User: The target is a bacterial GST N-terminal domain-containing protein: MSETQEVTVYSRNHCPYCDQVKKYLQTNNIEYVEKNVELNEAFAEELWNMGMQSVPVTVIGENKILGMNVTKFKQVLNL

The starting design is an antibody Fv: VH: EVQLVQSGAEVKKPGSSVKVSCKASGGTFRKYADSWVRQAPGQGLEWMGVILPAVGRTNYAQKFQGRVTITADESTSTAYMELSSLRSEDTAVYYCARRDGISGYTISWGQGTLVTVSS VL: NFMLTQPHSVSESPGKTVTISCTRSSGEFVYYPNQWYQQRPGSAPTTVIYEDNKRPSGVPDRFSGSIDSSSNSASLTISGLKTEDEADYYCQSVDDERNAWVFGGGTKLTVL

The predicted pose of the binder on its target:
Amino acid sequence: MSETQEVTVYSRNHCPYCDQVKKYLQTNNIEYVEKNVELNEAFAEELWNMGMQSVPVTVIGENKILGMNVTKFKQVLNL
Amino acid sequence: EVQLVQSGAEVKKPGSSVKVSCKASGGTFRKYADSWVRQAPGQGLEWMGVILPAVGRTNYAQKFQGRVTITADESTSTAYMELSSLRSEDTAVYYCARRDGISGYTISWGQGTLVTVSS
Amino acid sequence: NFMLTQPHSVSESPGKTVTISCTRSSGEFVYYPNQWYQQRPGSAPTTVIYEDNKRPSGVPDRFSGSIDSSSNSASLTISGLKTEDEADYYCQSVDDERNAWVFGGGTKLTVL
């Protein structure tokens, strides 16, 4: 494969918006890596170094999508 | 539980600056965000900006860009908001608000600081 | 930019139920967590609803929140109204492009 965009979801436990993002990606057959900020401090540091202060944040290439923004997901993922 | 205690009320002349402090106690998280919100007499809440002290990032509302500076001193658990070139319409109660932790929207509010700008 | 529009005032009798609306002018309300703040006269705001429908510890369950995607709005519902509920109520969402908080204009609740 040529360079493909890796999809990363920054999440936490007990997060309904995180669950919606993961379900949306799964329903659309989008592979993703989950980085749960409660399980590893390094993931929390990555989030904060991007200037983000909450989850979910979905990173797709250079795009950082806050929340369950379906409009942005469709645009960035060509859905 | 985080408790936020702000500095006392201030009376300022137009053209001067004010620096309001917000000291936190009881919180243990290394990663938090401190927002500043003001409320003019009889008016609603107006967000001014935020600092993420762990990474030194700030973000200001466009209305206040160039006049507001938000800083933090983690060694004293204190955040600061400085507003310059004060005008009478800057008369307001200034609140600090903290989201303590990495991922939630639980917010603690300081008691507020009245800043009066008068000739 | 978008606005969050609330009624300026609402009133209702003790023991009754009131609903305060908050309508988002552009973008989708449902994309981001919504908060509600209560501010009694002379006091700092306090959170009564966060993440759409969750209550902080100490907030009674007669306070509830919801989002309606079809009307692009959030609602704060207070049942069993008490005189101590008389306060200003503000909704809040996020501007994701500016990473900024946006408040509604506030609603004065009078309990008659």
């Amino acid at each position: 494969m040529s360079e493909t965009q890796e999809v990363t979801v920054y999440s936490r436990n007990h997060c309904p918006y995180c669950d919606q993002v993961k379900k949306y990606l799964q329903t659309n057959n989008i592979e993703y890596v989950e980085k749960n900020v409660e399980l590893n401090e390094a993931f929390a540091e990555e989030l904060w170094n991007m200037g983000m202060q909450s989850v979910p944040v979905t990173v797709i290439g250079e795009n950082k999508i806050l929340g369950m923004n379906v409009t942005k997901f469709k645009q960035v993922l060509n859905l | 539980e985080v408790q936020l205690v702000q500095s006392g009320a201030e009376v300022k002349k137009p053209g001067s600056s004010v620096k309001v402090s917000c000291k936190a106690s009881g919180g243990t998280f290394r990663k938090y965000a401190d927002s500043w919100v003001r409320q003019a007499p009889g008016q609603g809440l107006e967000w001014m900006g935020v600092i993420l002290p762990a990474v030194g990032r700030t973000n200001y509302a466009q209305k206040f860009q160039g006049r507001v500076t938000i800083t933090a001193d983690e060694s004293t658990s204190t955040a600061y908001m400085e507003l310059s070139s004060l005008r009478s319409e800057d008369t307001a109660v200034y609140y600090c608000a903290r989201r303590d932790g990495i991922s939630g929207y639980t917010i603690s509010w300081g008691q507020g600081t009245l800043v009066t700008v008068s000739s | 930019n978008f606005m969050l529009t609330q009624p300026h005032s609402v009133s209702e009798s003790p023991g009754k139920t009131v609903t305060i609306s908050c309508t988002r002018s552009s973008g989708e309300f449902v994309y981001y967590p919504n908060q509600w703040y209560q501010q009694r006269p002379g006091s700092a705001p306090t959170t009564v609803i966060y993440e759409d429908n969750k209550r902080p510890s100490g907030v009674p369950d007669r306070f509830s929140g919801s989002i309606d995607s079809s009307s692009n709005s959030a609602s704060l519902t207070i049942s069993g109204l008490k005189t101590e509920d008389e306060a200003d109520y503000y909704c809040q969402s996020v501007d994701d492009e500016r990473n900024a908080w946006v408040f509604g204009g506030g609603t004065k609740l009078t309990v008659l």

How does it sit on the target?

Model: Every structure and outcome here comes from prediction, not measurement. Numbering is sequential along each chain, and binder residues are marked VH or VL.

VH covers target W48 and the stretch through Q53. The first VL loop lies against target Y17 and L66 through T71, while VL E51 forms a salt bridge with target R12. Each variant is compared with the parent, the best design so far.

User: Does VL P33→M with VL D52→L help or hurt?

Model: It hurts badly, by prediction. In the parent, both residues rest against target Y17, and VL D52 also hydrogen-bonds to it. The variant cannot be placed reliably, so its contacts are unknown. Disrupting the fit around that tyrosine is a plausible cause.

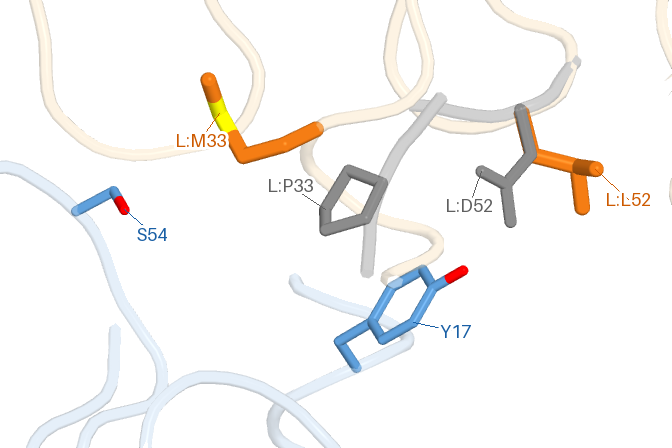
VL P33→M and VL D52→L laid onto the parent's pose near target Y17 and S54, with old side chains gray, new ones orange and target residues blue. These views use one predicted model apiece and draw its polar contacts as dashes; the text follows the consensus of the predictions, so the two can differ.

User: Up, down, or flat: binding after VH R30→F and VL Y31→E?

Model: Down, in the model. VL Y31 lies along target M68, N69 and V70 and hydrogen-bonds to M68 and T71; glutamate keeps only the N69 contact. VH position 30 goes from grazing the target to no stable contact, and VH K31 loses its salt bridge to target E41. Losing the tyrosine probably matters, though neither mutation is tested alone.

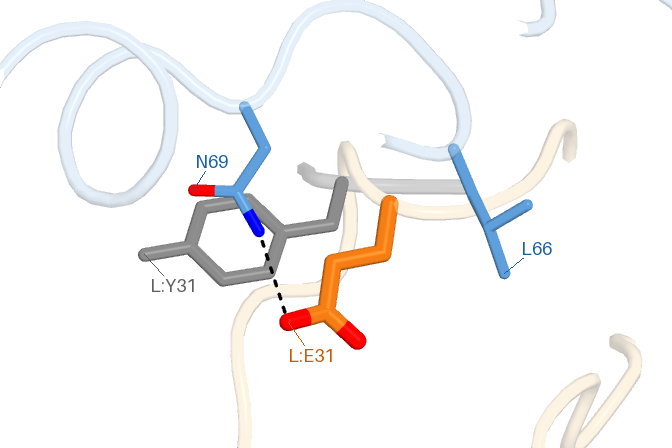
VL Y31→E near target L66 and N69, with the parent laid onto the variant's pose.

User: For the variant with VH L52→F and VL E28→K, which way does binding move?

Model: Upward: predicted binding improves, and this becomes the parent. Phenylalanine keeps leucine's contacts with target W48 and G51 and also reaches Q53, which gains hydrogen bonds from VL N99 and VL W101. VL position 28 has no lasting contact either way, so the larger ring is the likelier contributor.

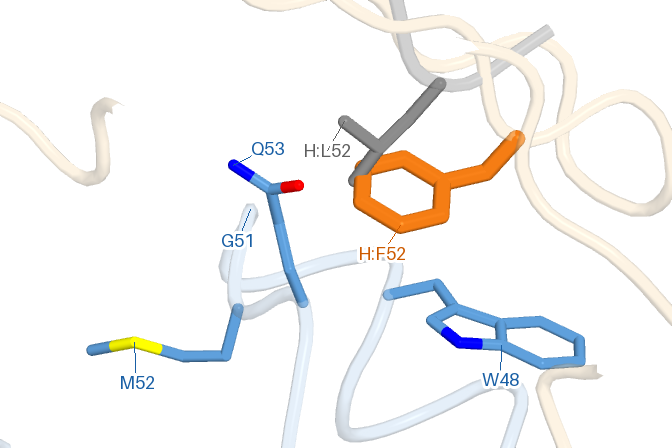
VH L52→F beside target W48, G51, M52 and Q53.

User: Does VH D34→F make this binder stickier?

Model: Yes, it is predicted to be stickier, and the mutation is kept. Neither side chain engages the target, although VH S103 now leans on target R12. Phenylalanine may support the binding loops from within, but direct contacts do not explain the gain.

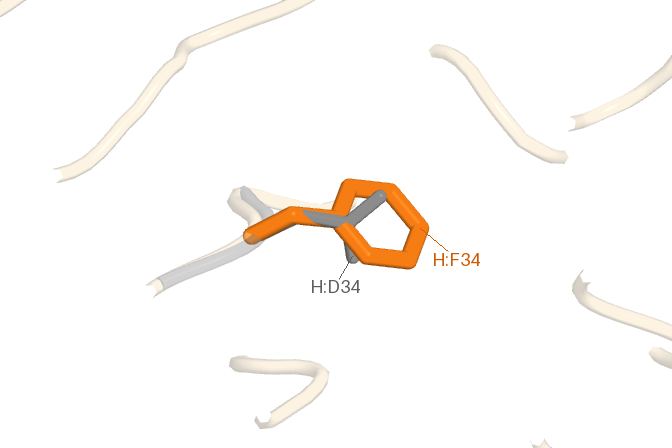
VH D34→F, with no target residue close enough to draw.

User: How do VH R99→T and VL Y32→L affect the thermodynamic favourability of binding?

Model: It is computed to go up, and both carry forward. Threonine gives up arginine's contacts with target Q53. Leucine drops tyrosine's hydrogen bond to target N69 but retains the contacts with Y17 and L66. Meanwhile, the backbone of VH I102 gains hydrogen bonds to target R12 and Q53. Perhaps removing the long arginine lets that loop settle, though the mutations' effects cannot be separated.

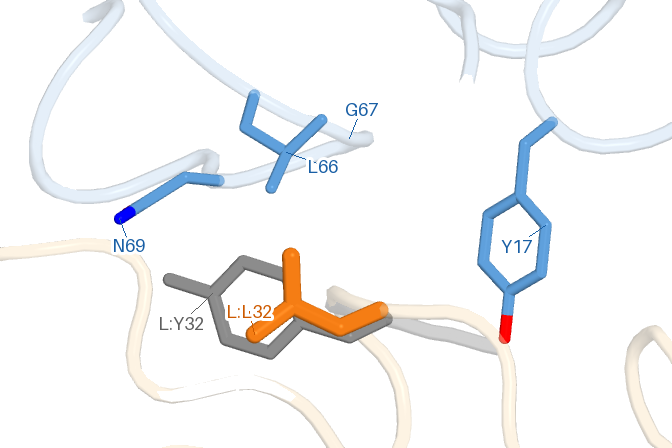
VL Y32→L among target Y17, L66, G67 and N69.

User: Does VL D96→F help or hurt?

Model: It hurts predicted binding. Aspartate sits against target L66 and hydrogen-bonds to N69, whereas phenylalanine only brushes them. VL Y31 also loses contacts with target V70 and T71, suggesting that the new ring disturbs the surrounding fit.

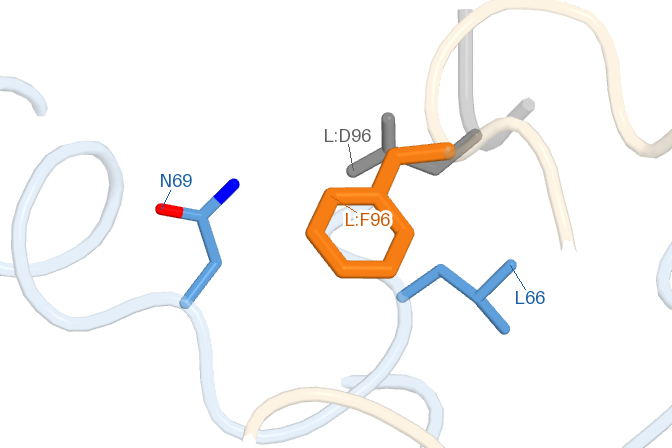
VL D96→F near target L66 and N69.

User: Is binding up, down, or flat after VL D52→N?

Model: Flat, as modelled, so the parent stays. Asparagine preserves the hydrogen bond to target Y17, though the packing there and the bond from VL D96 to target N69 disappear. The negative charge seems dispensable when a similar polar group replaces it.

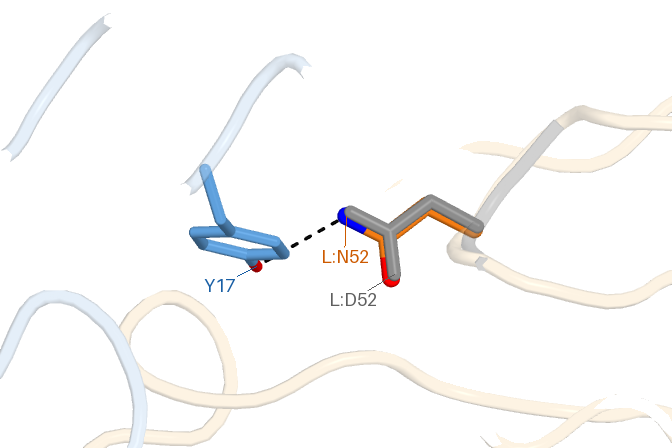
VL D52→N beside target Y17.

User: Does VL V30→M make it stickier?

Model: No, it is expected to be about equally sticky, and valine stays. Both residues hydrogen-bond to target Y17 through the backbone, which may explain the tolerance. The bond between VL D96 and target N69 again vanishes without evident cost.

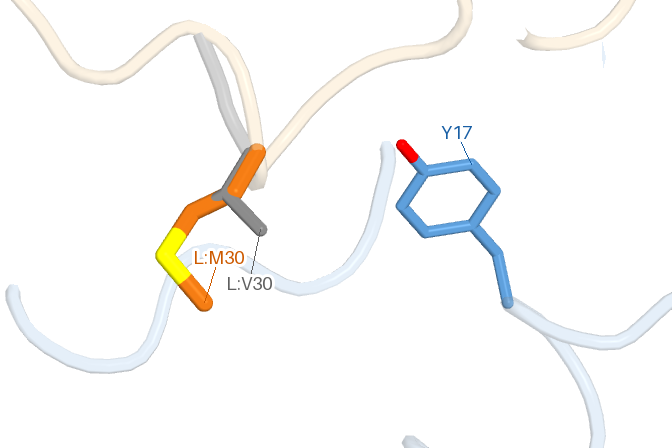
VL V30→M beside target Y17.

User: What happens to the favourability of binding with VL D96→I and VL N99→L?

Model: It goes down in the prediction. Isoleucine still touches target L66 but cannot make aspartate's bond to N69. Leucine keeps target G51 and adds M52. Elsewhere, backbone hydrogen bonds to target R12 and Y17 are lost while one to Q53 appears, so the cost may lie in a wider shift.

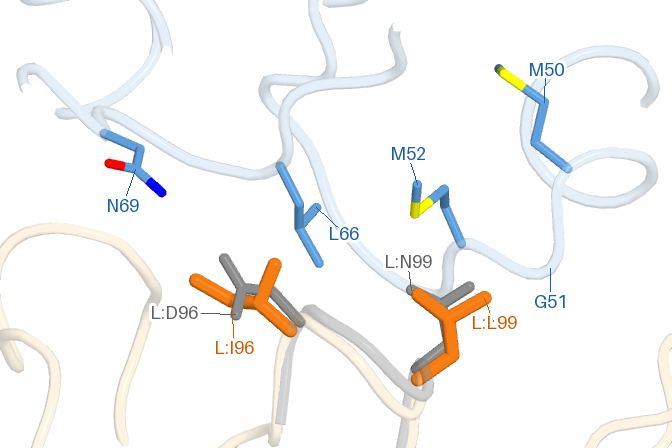
VL D96→I and VL N99→L near target M50, G51, M52, L66 and N69.

User: And how do VL P33→Q and VL K54→S affect that favourability?

Model: It is predicted to fall. Glutamine trades proline's contact with target Y17 for a hydrogen bond to S54 and contact with L66. Serine removes a positive charge near target R12, but also lysine's bond to the target H14 backbone. VH contacts move from target R12 toward Q53, and the gains apparently fail to cover the losses.

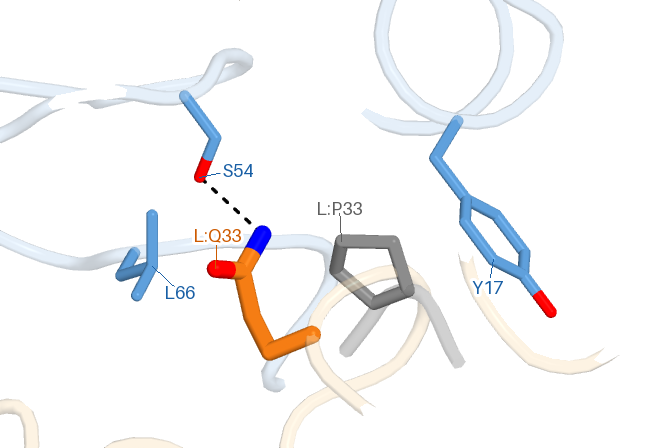
VL P33→Q among target Y17, S54 and L66.

User: Does VH S103→K help or hurt?

Model: It hurts, according to the model. Both residues lie against target R12, but lysine brings a like charge, and VH I102 loses its bond to that arginine. Bulk, repulsion or both may outweigh the new backbone bonds to target Q53.

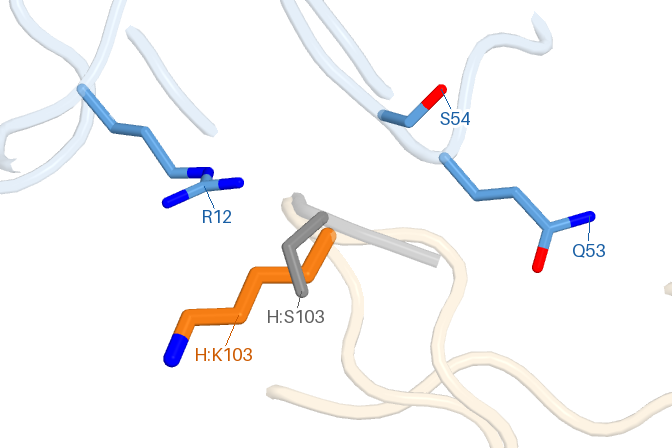
VH S103→K near target R12, Q53 and S54.

User: Up, down, or flat after VH G104→R and VL Y31→R?

Model: Predicted binding is down. VL R31 holds target M68 and N69 but lacks tyrosine's contacts with V70 and T71. VH G104 skims target Q53 and S54, while its replacement finds no stable partner, and VH I102 loses its backbone pairing with target Q53 and V55. Either mutation could be responsible.

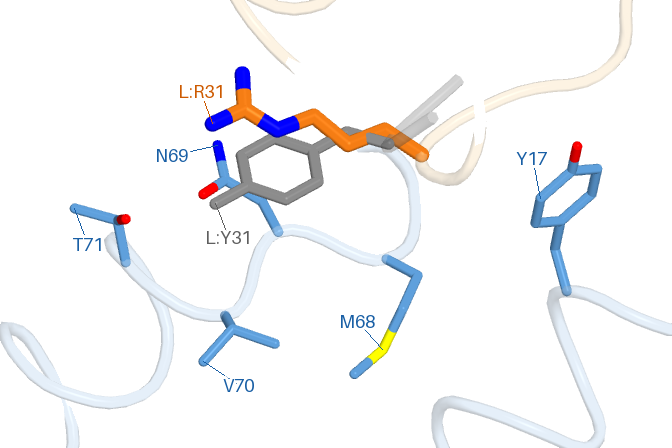
VL Y31→R near target Y17, M68, N69, V70 and T71.

User: For VH S103→L with VL N99→I, what is the direction of any change?

Model: Downward: modelled binding deteriorates. Isoleucine touches target M52 in place of G51. Leucine, like serine, meets target R12, but VH I102 again loses its bond there. Since leucine is neutral, size may be a problem at VH position 103, though the second mutation clouds that inference.

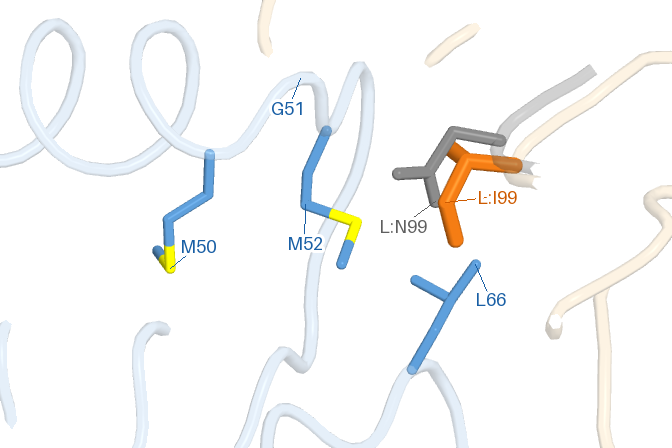
VL N99→I near target M50, G51, M52 and L66.

User: Does VH F52→N make the binder stickier?

Model: No, less sticky, by prediction. The ring spans target W48, G51, M52 and Q53. Asparagine hydrogen-bonds to three of these but packs only against target W48, and VH I102 loses bonds to target R12 and Q53. Broad nonpolar coverage appears to suit this patch better than added polar bonds.

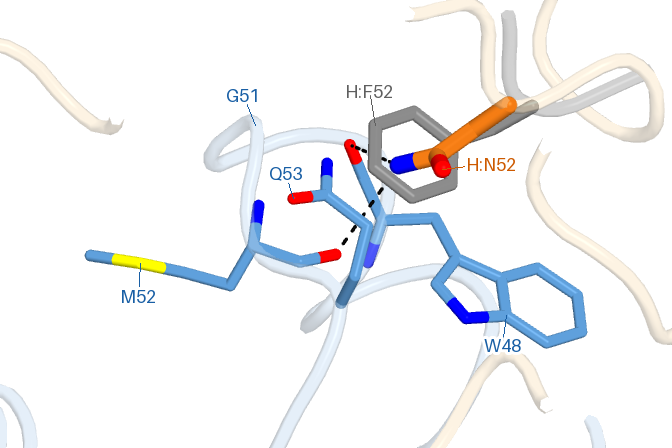
VH F52→N beside target W48, G51, M52 and Q53.

User: How is the favourability of binding affected by VH V55→T and VL E51→F?

Model: It drops sharply in the prediction. Threonine keeps valine's contacts with target E45 and N49 but loses W48. Phenylalanine stays against target Y17 but cannot replace glutamate's salt bridge to R12. That lost charge pair is a likely cause, although neither mutation is isolated.

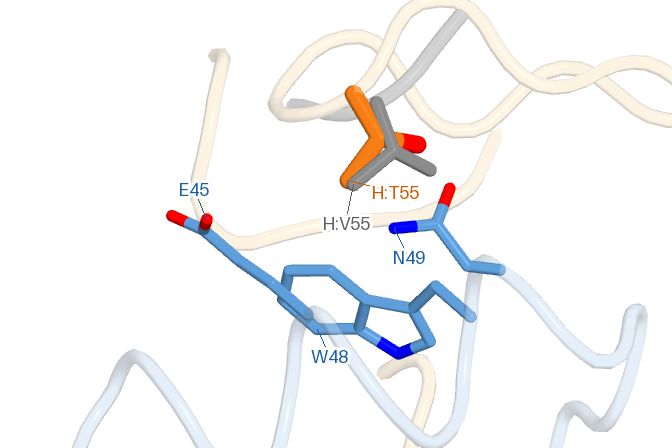
VH V55→T near target E45, W48 and N49.

User: Which design is best overall?

Model: The design carrying VH D34→F, VH L52→F, VH R99→T, VL E28→K and VL Y32→L is predicted to bind far better than the start, with a confidently modelled interface.

Its sequence is: VH: EVQLVQSGAEVKKPGSSVKVSCKASGGTFRKYAFSWVRQAPGQGLEWMGVIFPAVGRTNYAQKFQGRVTITADESTSTAYMELSSLRSEDTAVYYCARTDGISGYTISWGQGTLVTVSS VL: NFMLTQPHSVSESPGKTVTISCTRSSGKFVYLPNQWYQQRPGSAPTTVIYEDNKRPSGVPDRFSGSIDSSSNSASLTISGLKTEDEADYYCQSVDDERNAWVFGGGTKLTVL

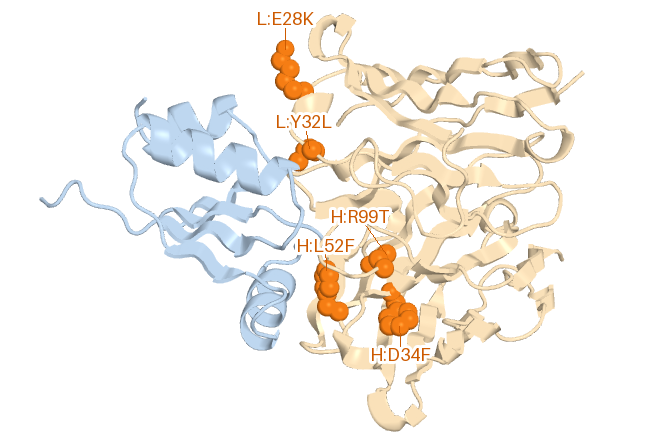
The final complex, with the target pale blue, the binder pale orange and side chains that differ from the start as orange spheres.

User: What does this target want from a binder?

Model: The predictions favour an aromatic ring at VH 52 over target W48 and G51 through Q53, and phenylalanine over aspartate at VH 34, outside direct contact. They prefer a small residue at VH 103, with the VH I102 backbone bonded to target R12 and Q53, and aspartate over hydrophobic residues at VL 96. Beside target Y17, VL 52 accepts aspartate or asparagine, and VL 30 valine or methionine.

With less certainty, because the mutations come in pairs, they favour tyrosine at VL 31 along target M68 through T71, leucine at VL 32, proline at VL 33, an acid at VL 51 facing target R12, valine at VH 55 and threonine at VH 99.

They argue against bulky or positive residues at VH 103 and possibly VH 104, hydrophobic replacements for the polar partners of target R12 and Y17, and trading broad aromatic contact for extra hydrogen bonds.